# Mutating a minibinder against a GNAT family acetyltransferase

The target was a GNAT family N-acetyltransferase from Actinomycetota.

Target sequence: MGTGPLSDPRRRRSNPAPALPSSSVNSSNPSHIPPTARDPAAPHPTINDRPFADLDITTFHDLLRLRVDVFVVEQTCAYPELDGRDAEPETRHVWLDGPDGRPAALIRVLAEPDGSHRISRVVTRVEARSAGLAGVLLNHVHATTPGRLVLDAQTYLVPWYDSLGYEPTGNEFLEDGIPHVPMAREGTQA

Starting binder: MSLKELQYEIAKEYGKEIMKLLYIANGGEITEKEIELAKDFFKFVKSLLKDMTEEELRIAYDANVR

The predicted pose of the binder on its target:
Amino acid sequence: MGTGPLSDPRRRRSNPAPALPSSSVNSSNPSHIPPTARDPAAPHPTINDRPFADLDITTFHDLLRLRVDVFVVEQTCAYPELDGRDAEPETRHVWLDGPDGRPAALIRVLAEPDGSHRISRVVTRVEARSAGLAGVLLNHVHATTPGRLVLDAQTYLVPWYDSLGYEPTGNEFLEDGIPHVPMAREGTQA
Amino acid sequence: MSLKELQYEIAKEYGKEIMKLLYIANGGEITEKEIELAKDFFKFVKSLLKDMTEEELRIAYDANVR
Repeated sequence: MGTGPLSDPRRRRSNPAPALPSSSVNSSNPSHIPPTARDPAAPHPTINDRPFADLDITTFHDLLRLRVDVFVVEQTCAYPELDGRDAEPETRHVWLDGPDGRPAALIRVLAEPDGSHRISRVVTRVEARSAGLAGVLLNHVHATTPGRLVLDAQTYLVPWYDSLGYEPTGNEFLEDGIPHVPMAREGTQA
Repeated sequence: MSLKELQYEIAKEYGKEIMKLLYIANGGEITEKEIELAKDFFKFVKSLLKDMTEEELRIAYDANVR
């Protein structure tokens, strides 16, 4: 949607955007392009942020249902959604509950061997979109995760991640036939 | 493979993966609760697949079942 015109989406960038990885990030329908403000009169939602070891099995099951629901509906199962990293000891599951008490939006944060953290599985329940929940979760992760944050972005989401402080870090590549670009956000030393 | 076979095999693969994760989440034990959750997840995935076309299911099968 904004990629393009004038070819050089001059709206903010000099380099055309590489893609958001569908394998990990693009499963969210983002939630998405507009960082729409939350209703300022509403109570602030409580953000849950837990390592895998602190999740009970019912909560973990509910998080996975949301991811798979969105993934199947929007990506038609084009890649393995359960990639084996959900149970790594340093993996964090970060989410907001909806009015029904079940997850409405989530992000998975992985710890990488080089000391950076990887944002993945950015998902918002279809009926909860337009409230900017993914941005709320990302801002929380930015505030609570020191150091470098990385992700692989699918092209159409690059302007959105750019608006959140991410910059491309490498060449576009294909994952399952879909263009992606590695992006990173450098941490602010507190 | 028929439409129903594709749906079953994809959902079965998800059921196997979720069972592994629930086993880890429950401290390395499999109880009746984990089995019930895994069966629920299998049925849930199967229900989502019912609306997919044959072409979409073949792509999903190739991506998830190997």

All structures and binding effects here were predicted, not measured, and may be mistaken.

Round 1. E34→A left the binder with a stronger predicted grip. The glutamate, on the binder's second helix, had rested against target I57, which the alanine only grazed, while binder L22 came into contact with that isoleucine. Removing a charge beside a greasy side chain may have made room for a better-suited partner. This design became the current lead.

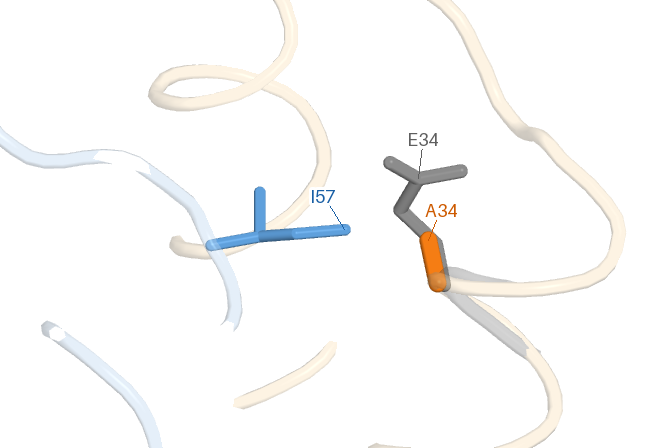
Binder E34→A beside target I57, with the old binder laid onto the new pose, the old side chain in gray, the new one in orange and the target in blue. In every panel, a dashed line is a polar contact in that particular model; the discussion ignores those that don't recur across predictions.

Round 2. When I18→F was introduced, binding was predicted to weaken. On the first helix, isoleucine had touched target L64, and the larger ring reached F60 and H61 as well. Binder L21 picked up target F52, but binder Y14 lost its hydrogen bond to the target's E81 backbone, and binder F41 and A63 lost target H61 and A78, respectively. The bulk seemed to unsettle its neighbors, and isoleucine stayed.

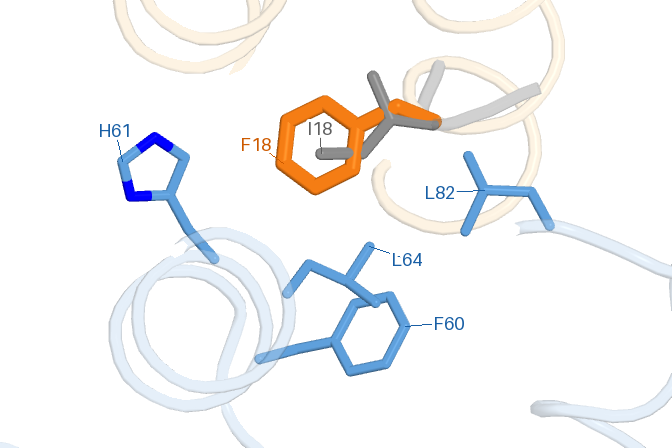
Binder I18→F with target F60, H61, L64 and L82.

Round 3. With M52→Y, predicted recognition of the target deteriorated sharply. The methionine, in the loop between the binder's second and third helices, had lain against target T76. The tyrosine variant could not be placed reliably, so there were no new contacts to explain the drop. A rigid ring may have fitted less easily than a flexible chain.

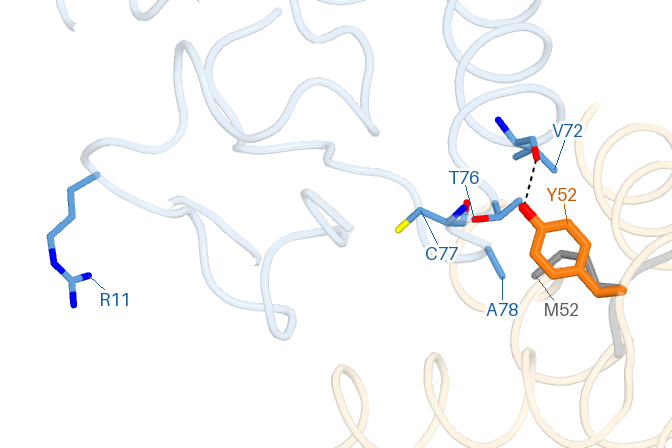
Binder M52→Y with target R11, V72, T76, C77 and A78.

Round 4. Y14→E left a far weaker binder in the prediction, with no dependable binding position. This first-helix tyrosine had nestled against target V68, E81 and L82 and hydrogen-bonded to the E81 backbone. Glutamate probably failed both by giving up the ring's broad surface and by bringing a negative charge toward E81. The current lead kept its tyrosine.

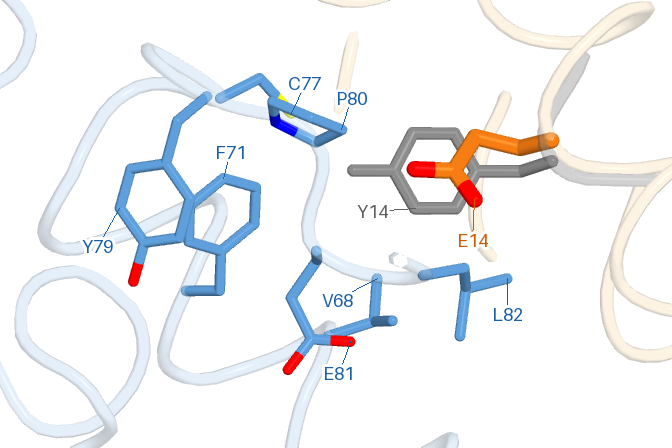
Binder Y14→E, laid onto the earlier design's pose, among target V68, F71, C77, Y79, P80, E81 and L82.

Round 5. When L22→M and E56→Y were introduced together, modelled binding weakened greatly. Methionine kept the leucine's contact with target I57 and added H61. On the third helix, where glutamate had just brushed target T76, tyrosine covered T76, C77 and A78 and hydrogen-bonded to the C77 backbone. However, binder L48 slid from target V68 and V72 to V73, and binder Y14 lost its backbone hydrogen bond to target E81. Those losses may have outweighed the gains, though neither mutation could be blamed alone. Both were dropped.

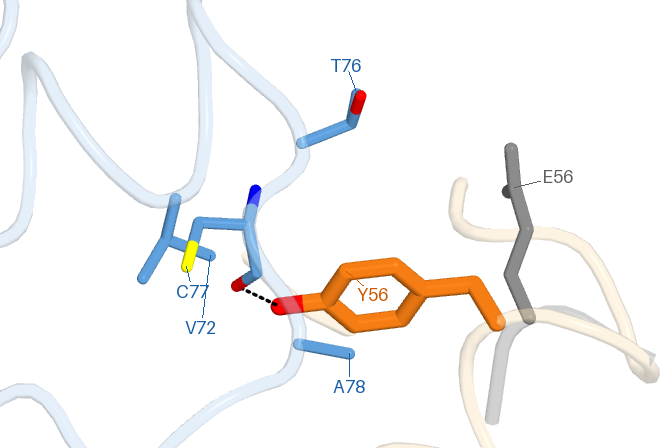
Binder E56→Y with target V72, T76, C77 and A78, the old binder laid onto the new pose.

Round 6. With L21→D and N26→E, predicted recognition improved greatly. Both sat on the first helix. Leucine had touched target F60, whereas aspartate met F52, F60 and A87, and glutamate leaned on target I57 just as asparagine had. Binder D40 also settled against target H61. The wider contact may have helped, but the chemistry did not readily explain so large a gain, since D21 lay among hydrophobic residues and near the like charge of target D86. With the credit shared between its mutations, this design became the current lead.

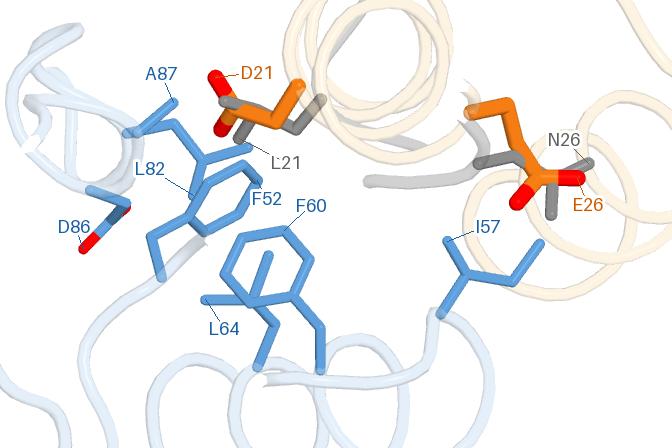
Binder L21→D and N26→E with target F52, I57, F60, L64, L82, D86 and A87.

Round 7. L48→R and M52→Y together left the binder weaker, as computed. Leucine, on the second helix, had sat against target V68 and V72. Arginine touched V68 and V73 and formed a salt bridge with D69. Tyrosine went beyond methionine's contact with target T76, hydrogen-bonding to the backbone at V72, T76, C77 and A78. Elsewhere, binder Y14 shifted from target E81 toward Y79, and binder I18 and D40 lost their packing on target H61. The new polar bonds apparently did not pay for this rearrangement, and the pair was set aside.

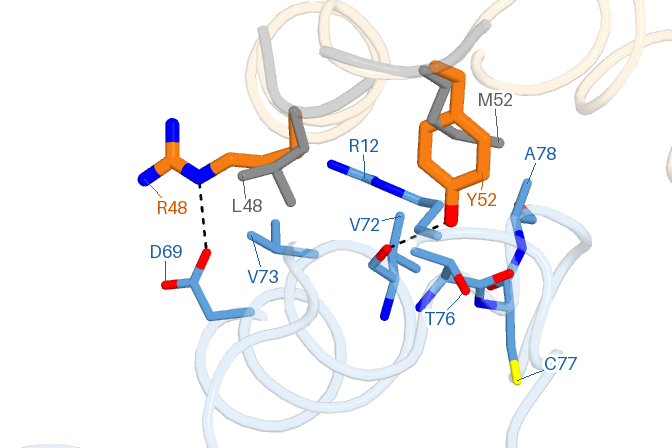
Binder L48→R and M52→Y with target R12, D69, V72, V73, T76, C77 and A78.

Round 8. When M52→Y was introduced alone into the current lead, binding was predicted to weaken severely. The tyrosine touched target V72, T76 and A78 and hydrogen-bonded to the V72 and C77 backbone. But binder E56 and A60 came away from target T76 and C77, and binder D40 no longer packed against target H61. The ring may have displaced the third helix. Since round 7 had fared less badly, R48 seemed to soften the damage from this tyrosine.

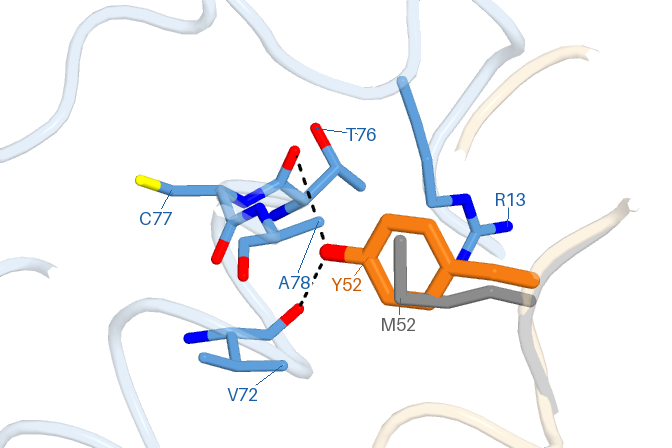
Binder M52→Y with target R13, V72, T76, C77 and A78.

Round 9. With L22→V, computed recognition fell steeply, and no trustworthy arrangement of the two proteins emerged. The leucine had been in contact with target I57 since round 1. Valine is also hydrophobic, but it is shorter and less comfortable in a helix, so it may have failed to reach. Leucine was retained.

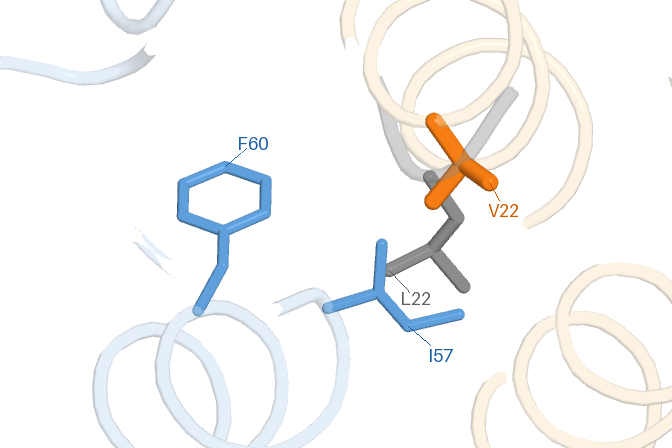
Binder L22→V with target I57 and F60.

Round 10. F44→I left a much weaker predicted binder, whose position on the target was uncertain. The second-helix phenylalanine had lain against target R65 and D69. Although those residues are charged, a flat ring can rest along the carbon portions of their side chains, and the smaller, branched isoleucine probably could not supply that surface.

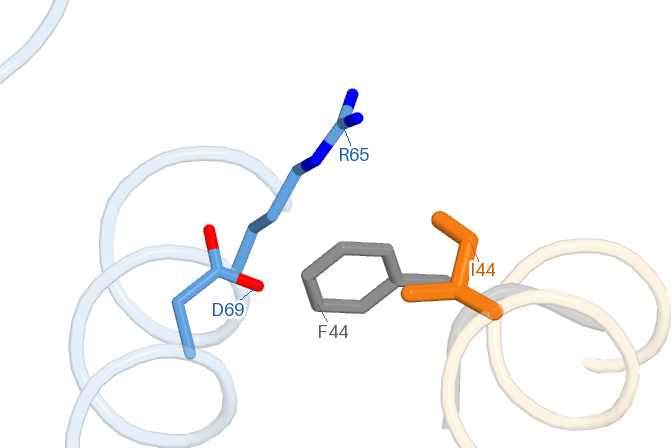
Binder F44→I with target R65 and D69.

Round 11. When F44→Q was introduced, binding was expected to weaken drastically, again without a reliable placement. Glutamine might in principle have hydrogen-bonded to target R65 or D69, yet it did not replace the ring's contact with them. With both a greasy and a polar substitute faring badly, the size and shape of phenylalanine looked important, and it stayed.

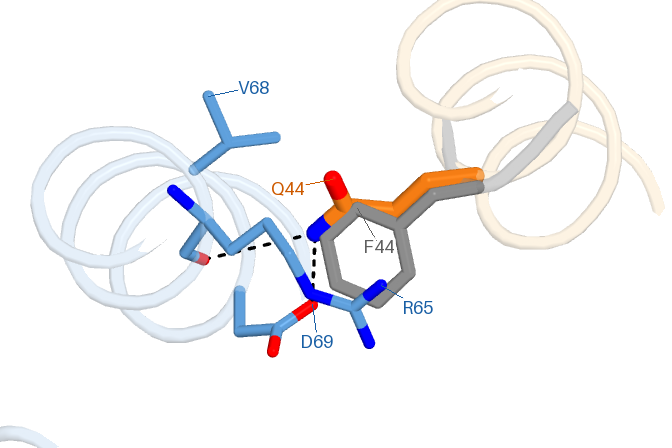
Binder F44→Q with target R65, V68 and D69.

Round 12. With K33→T, modelled recognition deteriorated sharply. Threonine touched target I57 from the second helix, as lysine had, and binder A63 even gained a contact with target Y79. The contacts did not account for the decline. The current lead kept its lysine.

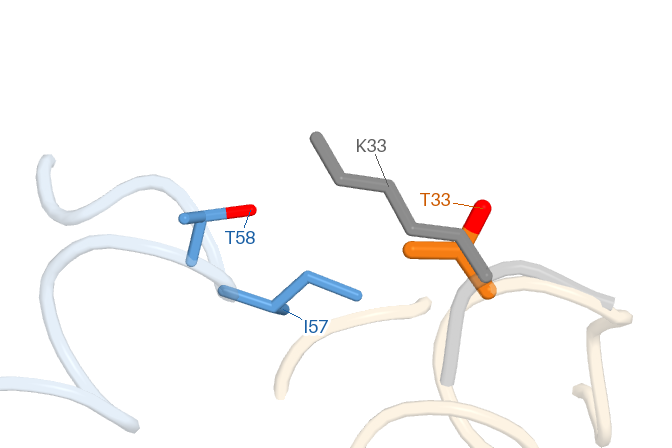
Binder K33→T with target I57 and T58.

Round 13. M19→A combined with M52→Y left the binder far weaker in the prediction, and its docking position was unclear. M19, on the first helix, had made no lasting contact with the target, while M52 had rested on target T76. The tyrosine had already done comparable harm alone, so this round said little about the alanine. Neither was kept.

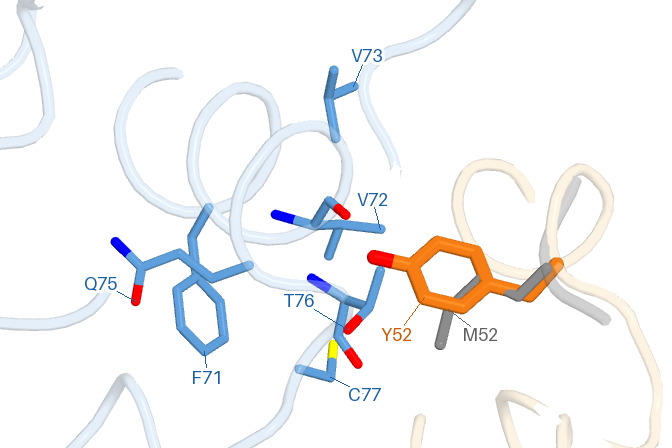
Binder M52→Y, laid onto the earlier design's pose, with target F71, V72, V73, Q75, T76 and C77.

Round 14. When D40→T was introduced, predicted binding weakened greatly, and the complex could not be modelled with confidence. The second-helix aspartate had lain against target H61, hydrogen-bonded to it and formed a salt bridge with R65. Neutral threonine could not make that salt bridge, which plausibly explained the loss. Aspartate remained.

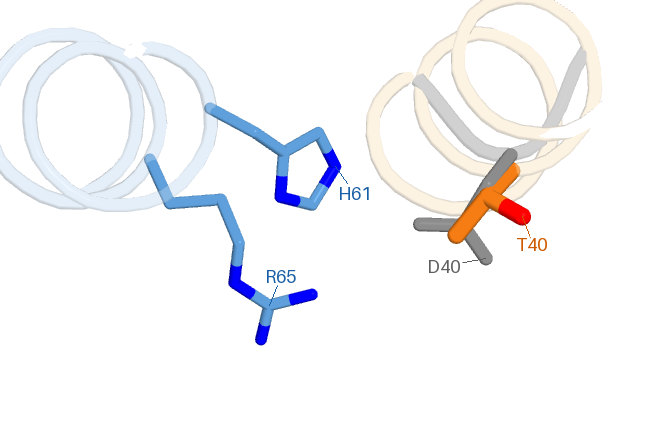
Binder D40→T with target H61 and R65.

Round 15. With K33→G, predicted recognition deteriorated. Lysine had leaned on target I57, and glycine, lacking a side chain, hardly reached it. Yet threonine had kept that contact and done worse, so packing alone could not explain the preference. Lysine's charge or its ease in a helix may have mattered, and it was retained.

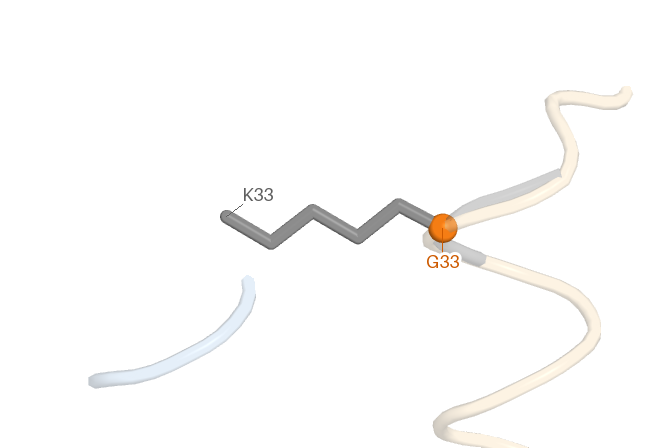
Binder K33→G, with the old binder laid onto the new pose and no target residue near enough to draw.

The best design overall came from round 6 and carried E34→A, L21→D and N26→E. It was predicted to bind far better than the starting binder, with a confidently modelled interface.

Final binder: MSLKELQYEIAKEYGKEIMKDLYIAEGGEITEKAIELAKDFFKFVKSLLKDMTEEELRIAYDANVR

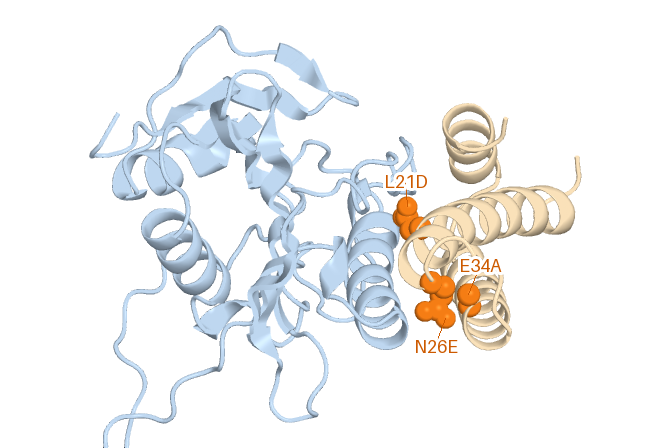
The whole final complex, with the target in pale blue, the binder in pale orange and the side chains that differ from the start as orange spheres.

Along the target's helical face, the predictions favored aromatic rings at binder Y14, against target V68, E81 and L82, and at binder F44, against target R65 and D69. They also favored the acidic binder D40 facing target H61 and R65, and the moderately sized binder I18 beside target L64. Binder L37 and F41 lay on this face too, and binder L48 covered target V68 and V72, though none was mutated on its own.

Around target I57, the preference was for leucine at binder position 22, lysine at 33 and a small alanine at 34. Binder D21 and E26 were favored as a pair, despite the nearby target D86. At the target's T76 to A78 loop, flexible binder M52 was preferred, with the third helix lying alongside.

The predictions argued against trading the rings at binder 14 and 44 for smaller side chains, removing the charge at 40, or shortening 22 and 33. They also disfavored new rings at 18 and 52, and at 56 when paired with M22. Wherever those bulkier side chains could be placed, they gained local contacts while established ones elsewhere were lost.